A leucine on a loop of thymidine kinase from Betaproteobacteria marks this site, offering its side chain for packing and its backbone for hydrogen bonding. A helix, a short strand and other loops surround it. The binder is a 91-residue helical minibinder.

Target: MAKLFWRYGAMAAGKTLALLGVAHNYERLGRAVLIYTAQLDDRYGEGVVGTRLGLQRPARTFTPQTRFEAADIPEGTACVLFDEAQFLTTPQVRELHRIAVLHGVPVICYGLRTDFQGNGFEGAAALGLLADQIEELKTVCGCGRKASFNVRMDAEGRRVREGEQVSIGGDAQYHAACPYSFYTEQCKP

Starting design: GPSDRELFRNLLVNVIAEMKKDGDTEHEALFKQLLADFDKFFADNAGSKDSDLKLIKKFNQQNQGAALEFLTAAYKWALDQGDVEFADFLN

The predicted pose of the binder on its target:
């Protein structure tokens, strides 16, 4: 029986690199994968999953209106991978879980747990409840401590503490932060 | 300070040394070939007006399998060292 996996991490936790690694490992064994990403994430072009150093793959896109059915999965698909899975809706996460459980194709979701204000994403909450396996991808704060939160900076490098959960095409920059730095402007020695 | 090309190349050298130390002969050989290909690529593009970062992206796109295996190993190595700057560079 195949599983639904939730692999979350802060920005720069290597989520997309890990996704591409899983895809590569299946393909080296001659097994096909199917990759999805959120349509609103067009940093590398629509329907592309990529990293800053030029690794990229074509992907299908999803919106909150996308339906996930076993018939949409090409025959012979060994694994389905989701990037930006925090943007899934609760019904969509249930659809993916049914595909894993009832149709025997593992579904691995990568994404953020919380936004830059510490608020949840609907998909992350649903994955936290429904996934059969959950893993945190670790990264580090500038202070060397484990970073589990994201912070948003303006063009002048100042903390932005309020705003839209998703900043499309803006000057905002994000980096990972430990909990202490998340609630303050500096890390405790 | 070192250019993006120098940083990437130094990372290749360091990861190759780590594979040798660990006895991972398959990755040692793969990454040595990738390093040779990297040096040739930059030599072939010496007259380019593109930035080092843009050239690194092109190189990785032309060598996606080996580059992905290398960057995966490099990211793990950077995290094990606690090197936030290298870990950020690799994402």
């Amino acid at each position: 029986m195949a599983k639904l996996f939730w692999r979350y991490g802060a920005m720069a936790a290597g989520k997309t690199l890990a996704l591409l690694g899983v895809a590569h490992n299946y393909e080296r064994l001659g097994r096909a994968v199917l990759i999805y990403t959120a349509q609103l994430d067009d940093r590398y072009g629509e329907g592309v999953v990529g990293t800053r150093l030029g690794l990229q793959r074509p992907a299908r896109t999803f919106t909150p209106q996308t339906r996930f059915e076993a018939a949409d999965i090409p025959e012979g698909t060994a694994c389905v991978l989701f990037d930006e899975a925090q943007f899934l809706t609760t019904p969509q996460v249930r659809e993916l879980h049914r595909i894993a459980v009832l149709h025997g194709v593992p579904v691995i979701c990568y994404g953020l747990r919380t936004d830059f204000q510490g608020n949840g994403f609907e998909g992350a909450a649903a994955l936290g409840l429904l996934a059969d396996q959950i893993e945190e991808l670790k990264t580090v704060c500038g202070c060397g401590r484990k970073a589990s939160f994201n912070v948003r900076m303006d063009a002048e490098g100042r903390r932005v503490r309020e705003g839209e959960q998703v900043s499309i095409g803006g000057d905002a920059q994000y980096h990972a932060a430990c909990p202490y730095s998340f609630y303050t402007e500096q890390c405790k020695p | 300070g070192p250019s993006d090309r120098e940083l990437f190349r130094n990372l290749l050298v360091n990861v190759i040394a780590e594979m040798k130390k660990d006895g991972d002969t398959e990755h040692e050989a793969l990454f040595k070939q990738l390093l040779a290909d990297f040096d040739k690529f930059f030599a072939d593009n010496a007259g380019s007006k593109d930035s080092d970062l843009k050239l690194i992206k092109k190189f990785n796109q032309q060598n996606q399998g080996a580059a992905l295996e290398f960057l995966t190993a490099a990211y793990k190595w950077a995290l094990d060292q606690g090197d936030v700057e290298f870990a950020d560079f690799l994402n």

All structures and binding outcomes here are computed predictions, not measurements. Each variant is built on the current lead, initially the starting design, and its mutations carry forward only if it replaces that lead.

Predicted affinity following Leu68→Val turns out about unchanged. On binder helix 4, valine loses target Gly21 but still meets Leu20, His24 and Leu55, apparently enough to cover this largely nonpolar patch.

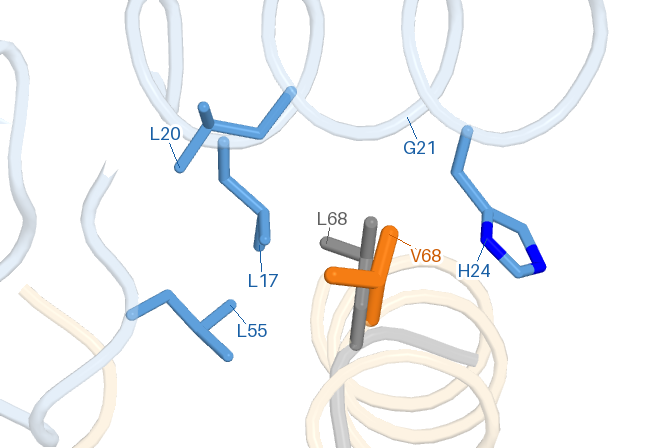
Leu68→Val beside target Leu20, His24 and Leu55, with the old side chain gray, the new one orange and target residues blue. Each close-up shows one of several predicted models, with close polar atoms joined by dashes; a bond that most other predictions lack is treated as absent in the text.

After Leu53→Thr/Asn91→Trp, the binder is expected to lose affinity. Its own Leu53 only grazes the target, whereas its terminal Asn91 hydrogen-bonds to the backbone of target Ala12 and Arg52. Tryptophan trades those bonds for packing against Ala12 and Gly14, a plausible cost, though neither mutation is tested alone.

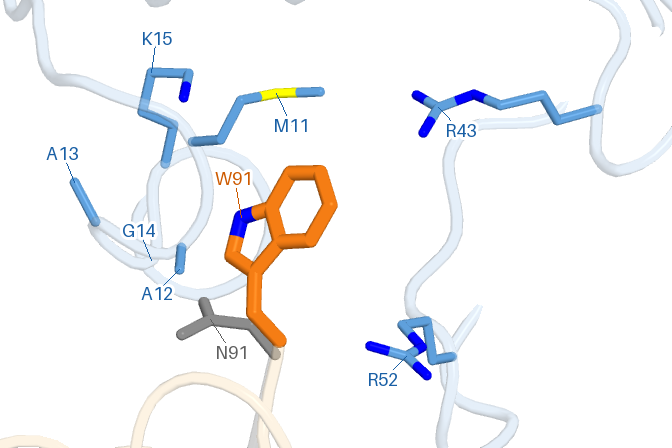
Asn91→Trp near target Ala12, Gly14 and Arg52.

Carrying Asp88→Trp, the binder forms a modelled interaction that roughly matches the current lead's. This helix 5 residue bonds to target Arg52 through its backbone, so the bond survives. Added packing against Ala12 and Arg52 brings no evident benefit.

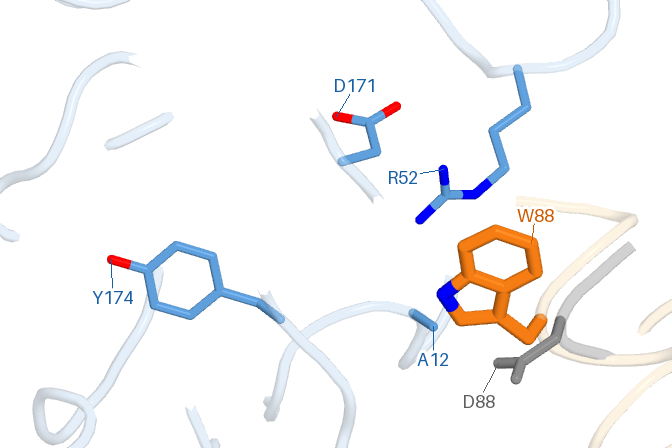
Asp88→Trp near target Ala12 and Arg52.

In silico, Lys57→Tyr should lower affinity. On helix 3, tyrosine keeps contact with target Leu53 and Gly54, reaches Arg52 and hydrogen-bonds to Gln56. However, binder Gln61 and Asn91 lose bonds to the target backbone, suggesting that the ring disturbs the surrounding fit.

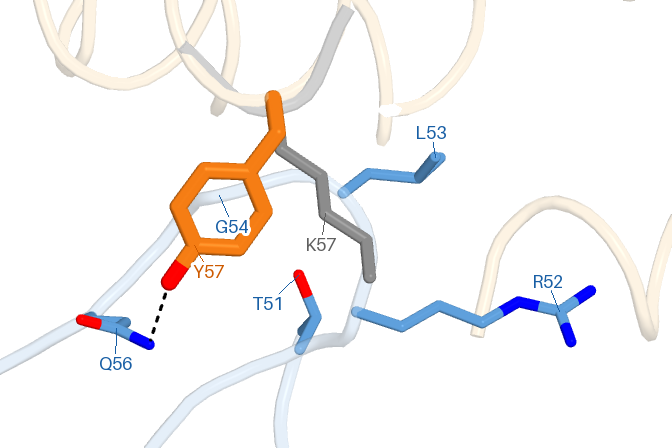
Lys57→Tyr beside target Arg52, Leu53, Gly54 and Gln56.

Computed affinity following Leu68→Asn/Glu69→Gln turns out far lower. Asparagine bonds to the backbone of target Leu17 but gives up packing against Leu20, Gly21 and His24, while glutamine loses the hydrogen bond to His24. Both changes may loosen the hold on the target helix.

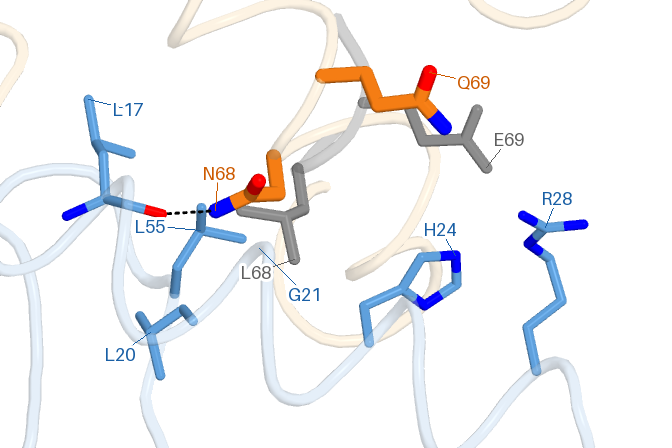
Leu68→Asn/Glu69→Gln facing target Leu17, Leu20, His24 and Arg28.

After Gln61→Glu/Leu71→Ala, predicted affinity stays near that of the current lead. Position 61 loses its bond to the backbone of target Gly54, but binder Gln64 picks one up, perhaps compensating. Alanine on helix 4 keeps target Leu17 while losing Leu53 and Leu55, and the contacts do not explain why this is tolerated.

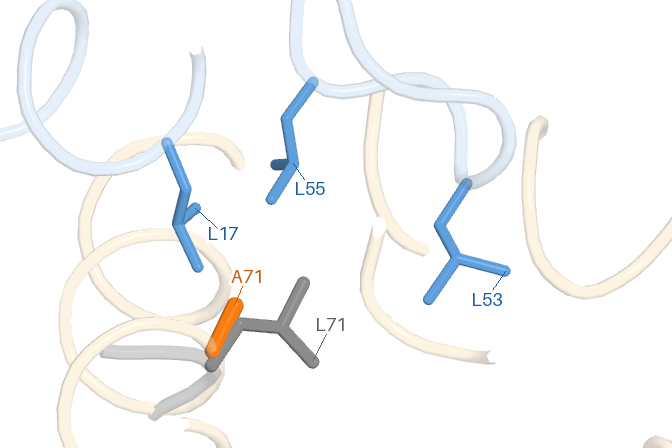
Leu71→Ala among target Leu17, Leu53 and Leu55.

Carrying Gln61→Val/Leu68→Phe, the binder is predicted to interact far more weakly. Valine loses the bond to target Gly54, and phenylalanine adds target Leu17 to the leucine's contacts. The ring may be too bulky here, although its effect cannot be separated from the valine's.

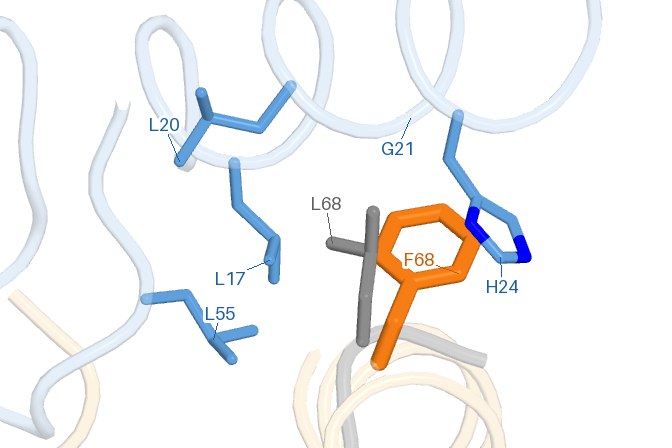
Leu68→Phe against target Leu17, Leu20, His24 and Leu55.

In silico, Gln64→Leu/Leu79→Ser should reduce affinity. At one end of helix 4, leucine retains little of the contact with target Leu55; at the other, serine only brushes the target's Lys138 loop, as its predecessor does. Backbone bonds to target Arg52 also rearrange, leaving the cause unclear.

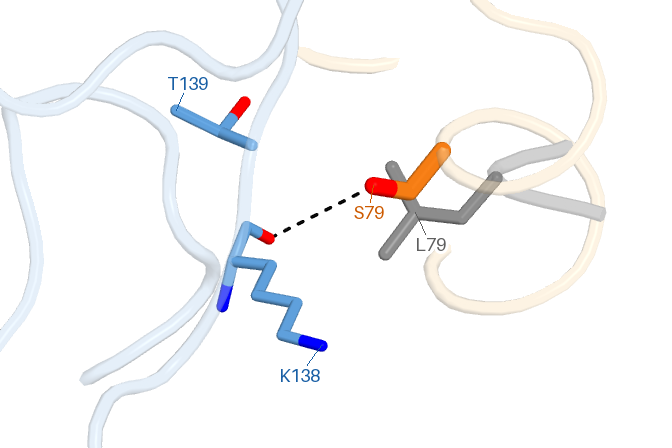
Leu79→Ser near target Lys138 and Thr139.

Modelled affinity following Gln61→Asn/Tyr75→Glu turns out much the same. Asparagine lets go of target Gly54, and glutamate on helix 4 loses the tyrosine's bonds to the backbone of target Ala12, Ala13 and Gly14. Binder Leu79 now rests against target Lys138, which hardly explains how such losses are absorbed.

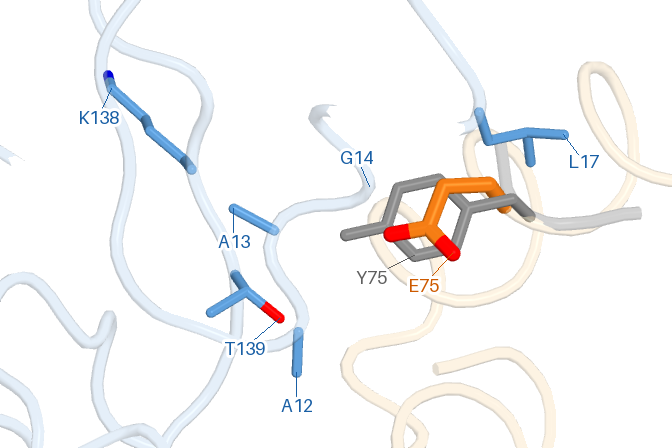
Tyr75→Glu beside target Ala12, Ala13, Gly14 and Leu17.

After Gln61→Leu/Leu68→Ser, the binder shows a large predicted loss in affinity. Leucine swaps the bond to target Gly54 for packing against Gln56, and serine scarcely reaches Leu20, His24 or Leu55. As with asparagine, a polar residue at binder position 68 seems a poor cover for this patch.

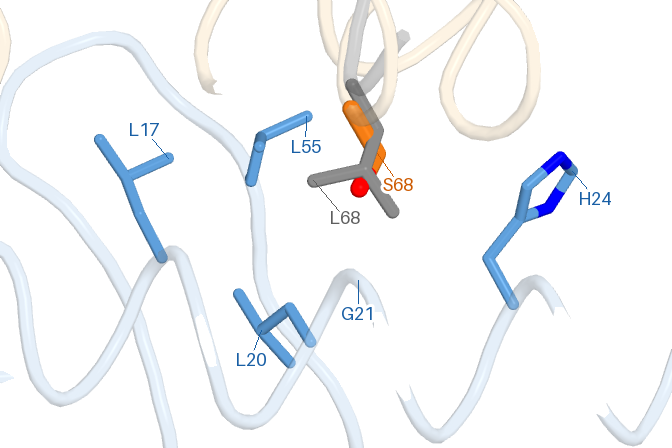
Leu68→Ser facing target Leu20, Gly21, His24 and Leu55.

Carrying Leu79→His, the binder forms a computed interaction about equal to the current lead's. Histidine settles against target Thr139, and binder Tyr75 gains a bond to the backbone of target Lys138. Binder Val84 meanwhile leaves target Val140, so gains and losses may cancel.

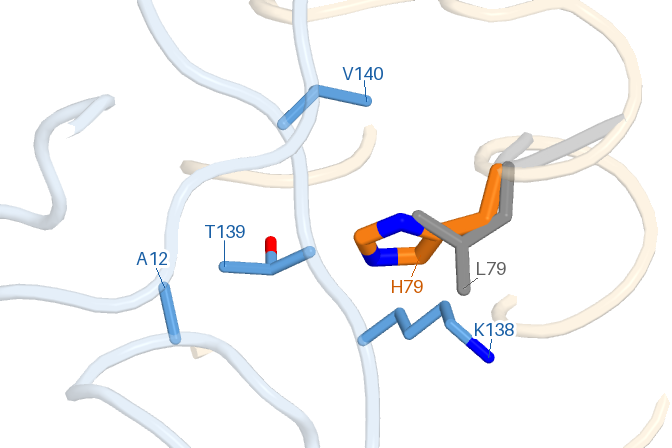
Leu79→His beside target Lys138, Thr139 and Val140.

In silico, Lys57→Phe/Ala67→Leu should lower affinity sharply. Phenylalanine keeps target Leu53 and Gly54, and leucine on helix 4 gains packing against Leu55, but binder Asn91 loses its backbone bond to target Arg52. The echo of Lys57→Tyr suggests that rings fit poorly at 57, though crowding at 67 could contribute.

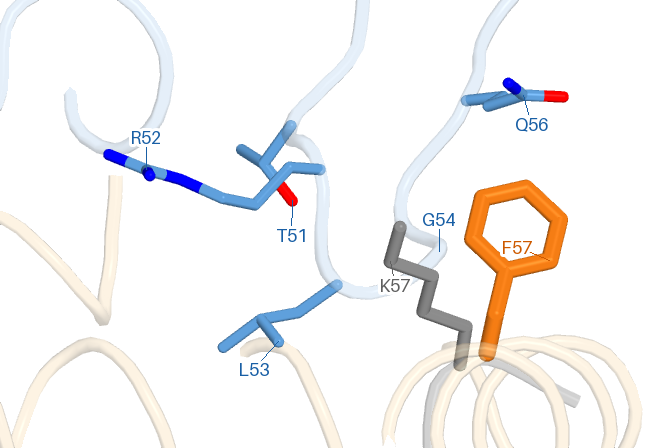
Lys57→Phe beside target Arg52, Leu53 and Gly54.

Predicted affinity following Phe8→Arg/Phe89→Trp turns out lower. Both phenylalanines, from helices 1 and 5, lie against target Leu53. Arginine makes no lasting contact and tryptophan only skims it, probably leaving that hydrophobic side chain less sheltered.

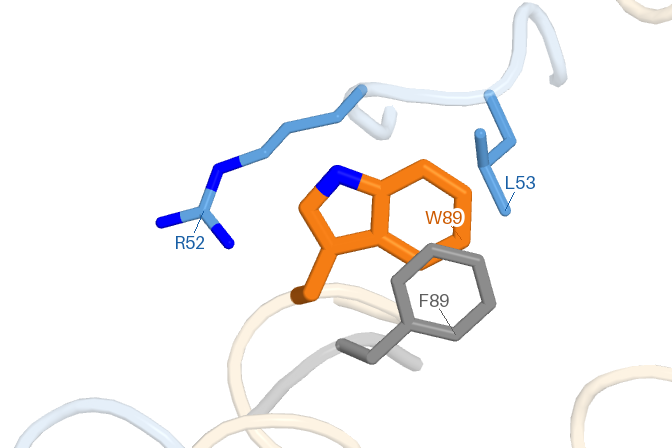
Phe89→Trp near target Arg52 and Leu53.

After Lys57→Gln, the binder shows a predicted gain in affinity, and this variant becomes the current lead. Glutamine preserves packing against target Leu53 and Gly54 and adds a hydrogen bond to the backbone of Arg52, a residue that the binder's own Leu53 now also contacts. A slim, neutral amide seems well suited to this accessible backbone.

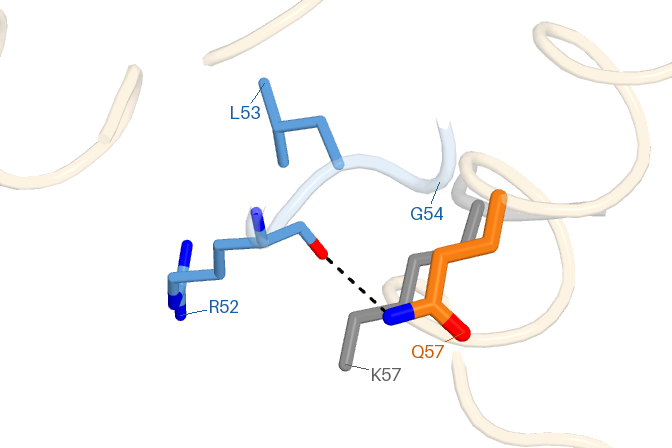
Lys57→Gln beside target Arg52, Leu53 and Gly54.

Carrying Leu79→Val/Leu90→Arg, the binder forms a far weaker modelled interaction than the current lead. Valine withdraws from target Thr139 and Val140, while arginine on helix 5 meets Ala12 instead of grazing Leu53. Binder Phe8 also loses target Leu53, so the new charge may unsettle the hydrophobic cluster, though either mutation could be responsible.

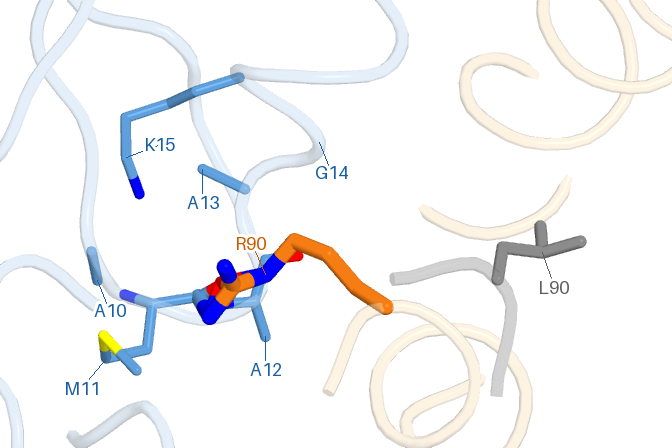
Leu90→Arg near target Ala12, Ala13 and Gly14, with the old binder laid onto the new pose.

In silico, Leu68→Val/Asp88→Thr should raise affinity, and both mutations join Gln57 in the current lead. Valine keeps only target His24 and Leu55, threonine has no persistent contact, and binder Glu69 gains packing against target His24. Valine alone is about neutral in the starting design, so the gain may depend on Thr88 or Gln57; the contacts do not settle it.

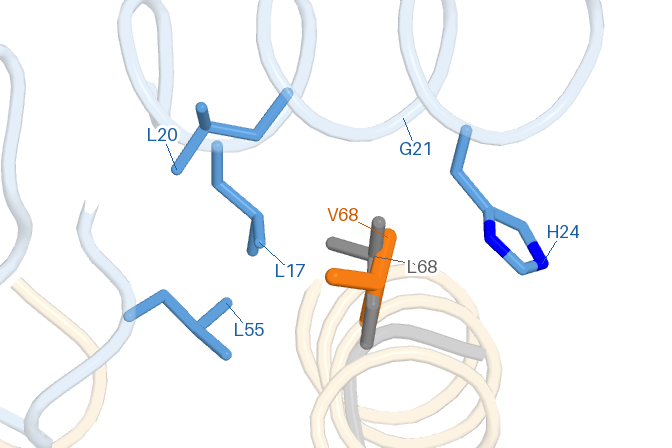
Leu68→Val facing target Leu20, His24 and Leu55.

Computed affinity following Gln64→Tyr/Ala87→Ile turns out higher, making this variant the current lead. Tyrosine lies against target Leu55, which glutamine only brushes, and isoleucine on helix 5 reaches target Val140 as binder Leu79 leaves it. Both plausibly bury nonpolar surface, but their shares are unknown.

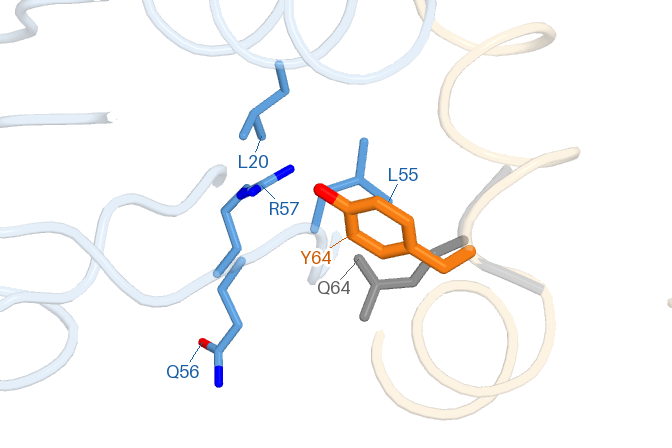
Gln64→Tyr near target Leu55, Gln56 and Arg57.

After Glu18→Gln, the binder is expected to show rough parity with the current lead, which stays in place. Neither side chain at this helix 1 position makes lasting contact with the target, so removing the charge probably matters little.

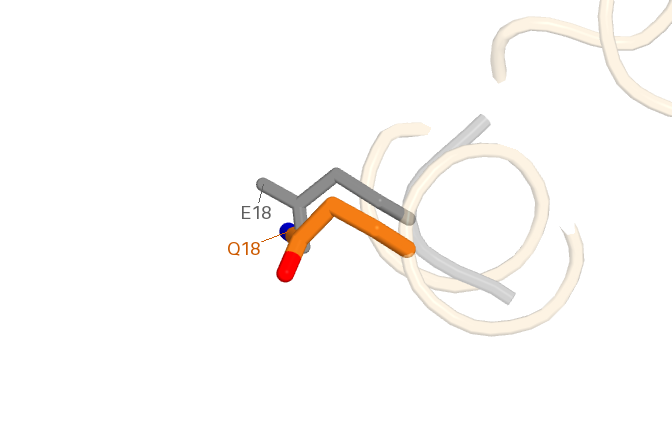
Glu18→Gln, with no target residue close enough to be drawn.

The best design overall carries Lys57→Gln/Gln64→Tyr/Leu68→Val/Ala87→Ile/Asp88→Thr. It is predicted to bind far better than the start, with a confidently modelled interface.

Final design: GPSDRELFRNLLVNVIAEMKKDGDTEHEALFKQLLADFDKFFADNAGSKDSDLKLIQKFNQQNYGAAVEFLTAAYKWALDQGDVEFITFLN

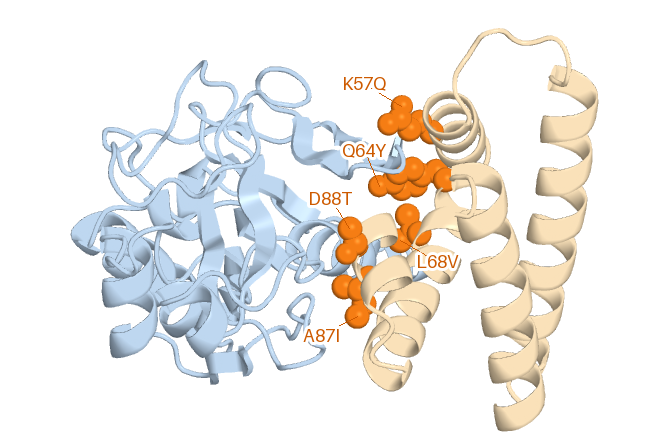
The final complex, with the target pale blue, the binder pale orange and side chains that differ from the start as orange spheres.

The predictions favor a binder that hydrogen-bonds to the target backbone from Arg52 to Gly54 while covering the nearby leucines. Binder Gln57, Asn60 and Gln61 supply the amides, with glutamine at 57 the only gain traced to a single mutation. Binder Tyr64, Val68, Leu71 and Phe89 provide hydrophobic cover for target Leu53 and Leu55, and position 68 appears to want a modest aliphatic side chain, valine or leucine. Around the edges, binder Glu69 pairs with target His24 and Arg28, binder Val84 and Ile87 cover target Val140, and binder Tyr75 and Asn91 bond to the target's Ala12 loop.

The predictions disfavor aromatic rings at binder position 57. On the less direct evidence of paired mutations, they also disfavor polar or bulky residues at 68, arginine at 8 or 90, and tryptophan at 89 or 91. Positions 61, 71, 75 and 88 tolerate some substitutions, so a visible contact is not always one that predicted affinity depends on.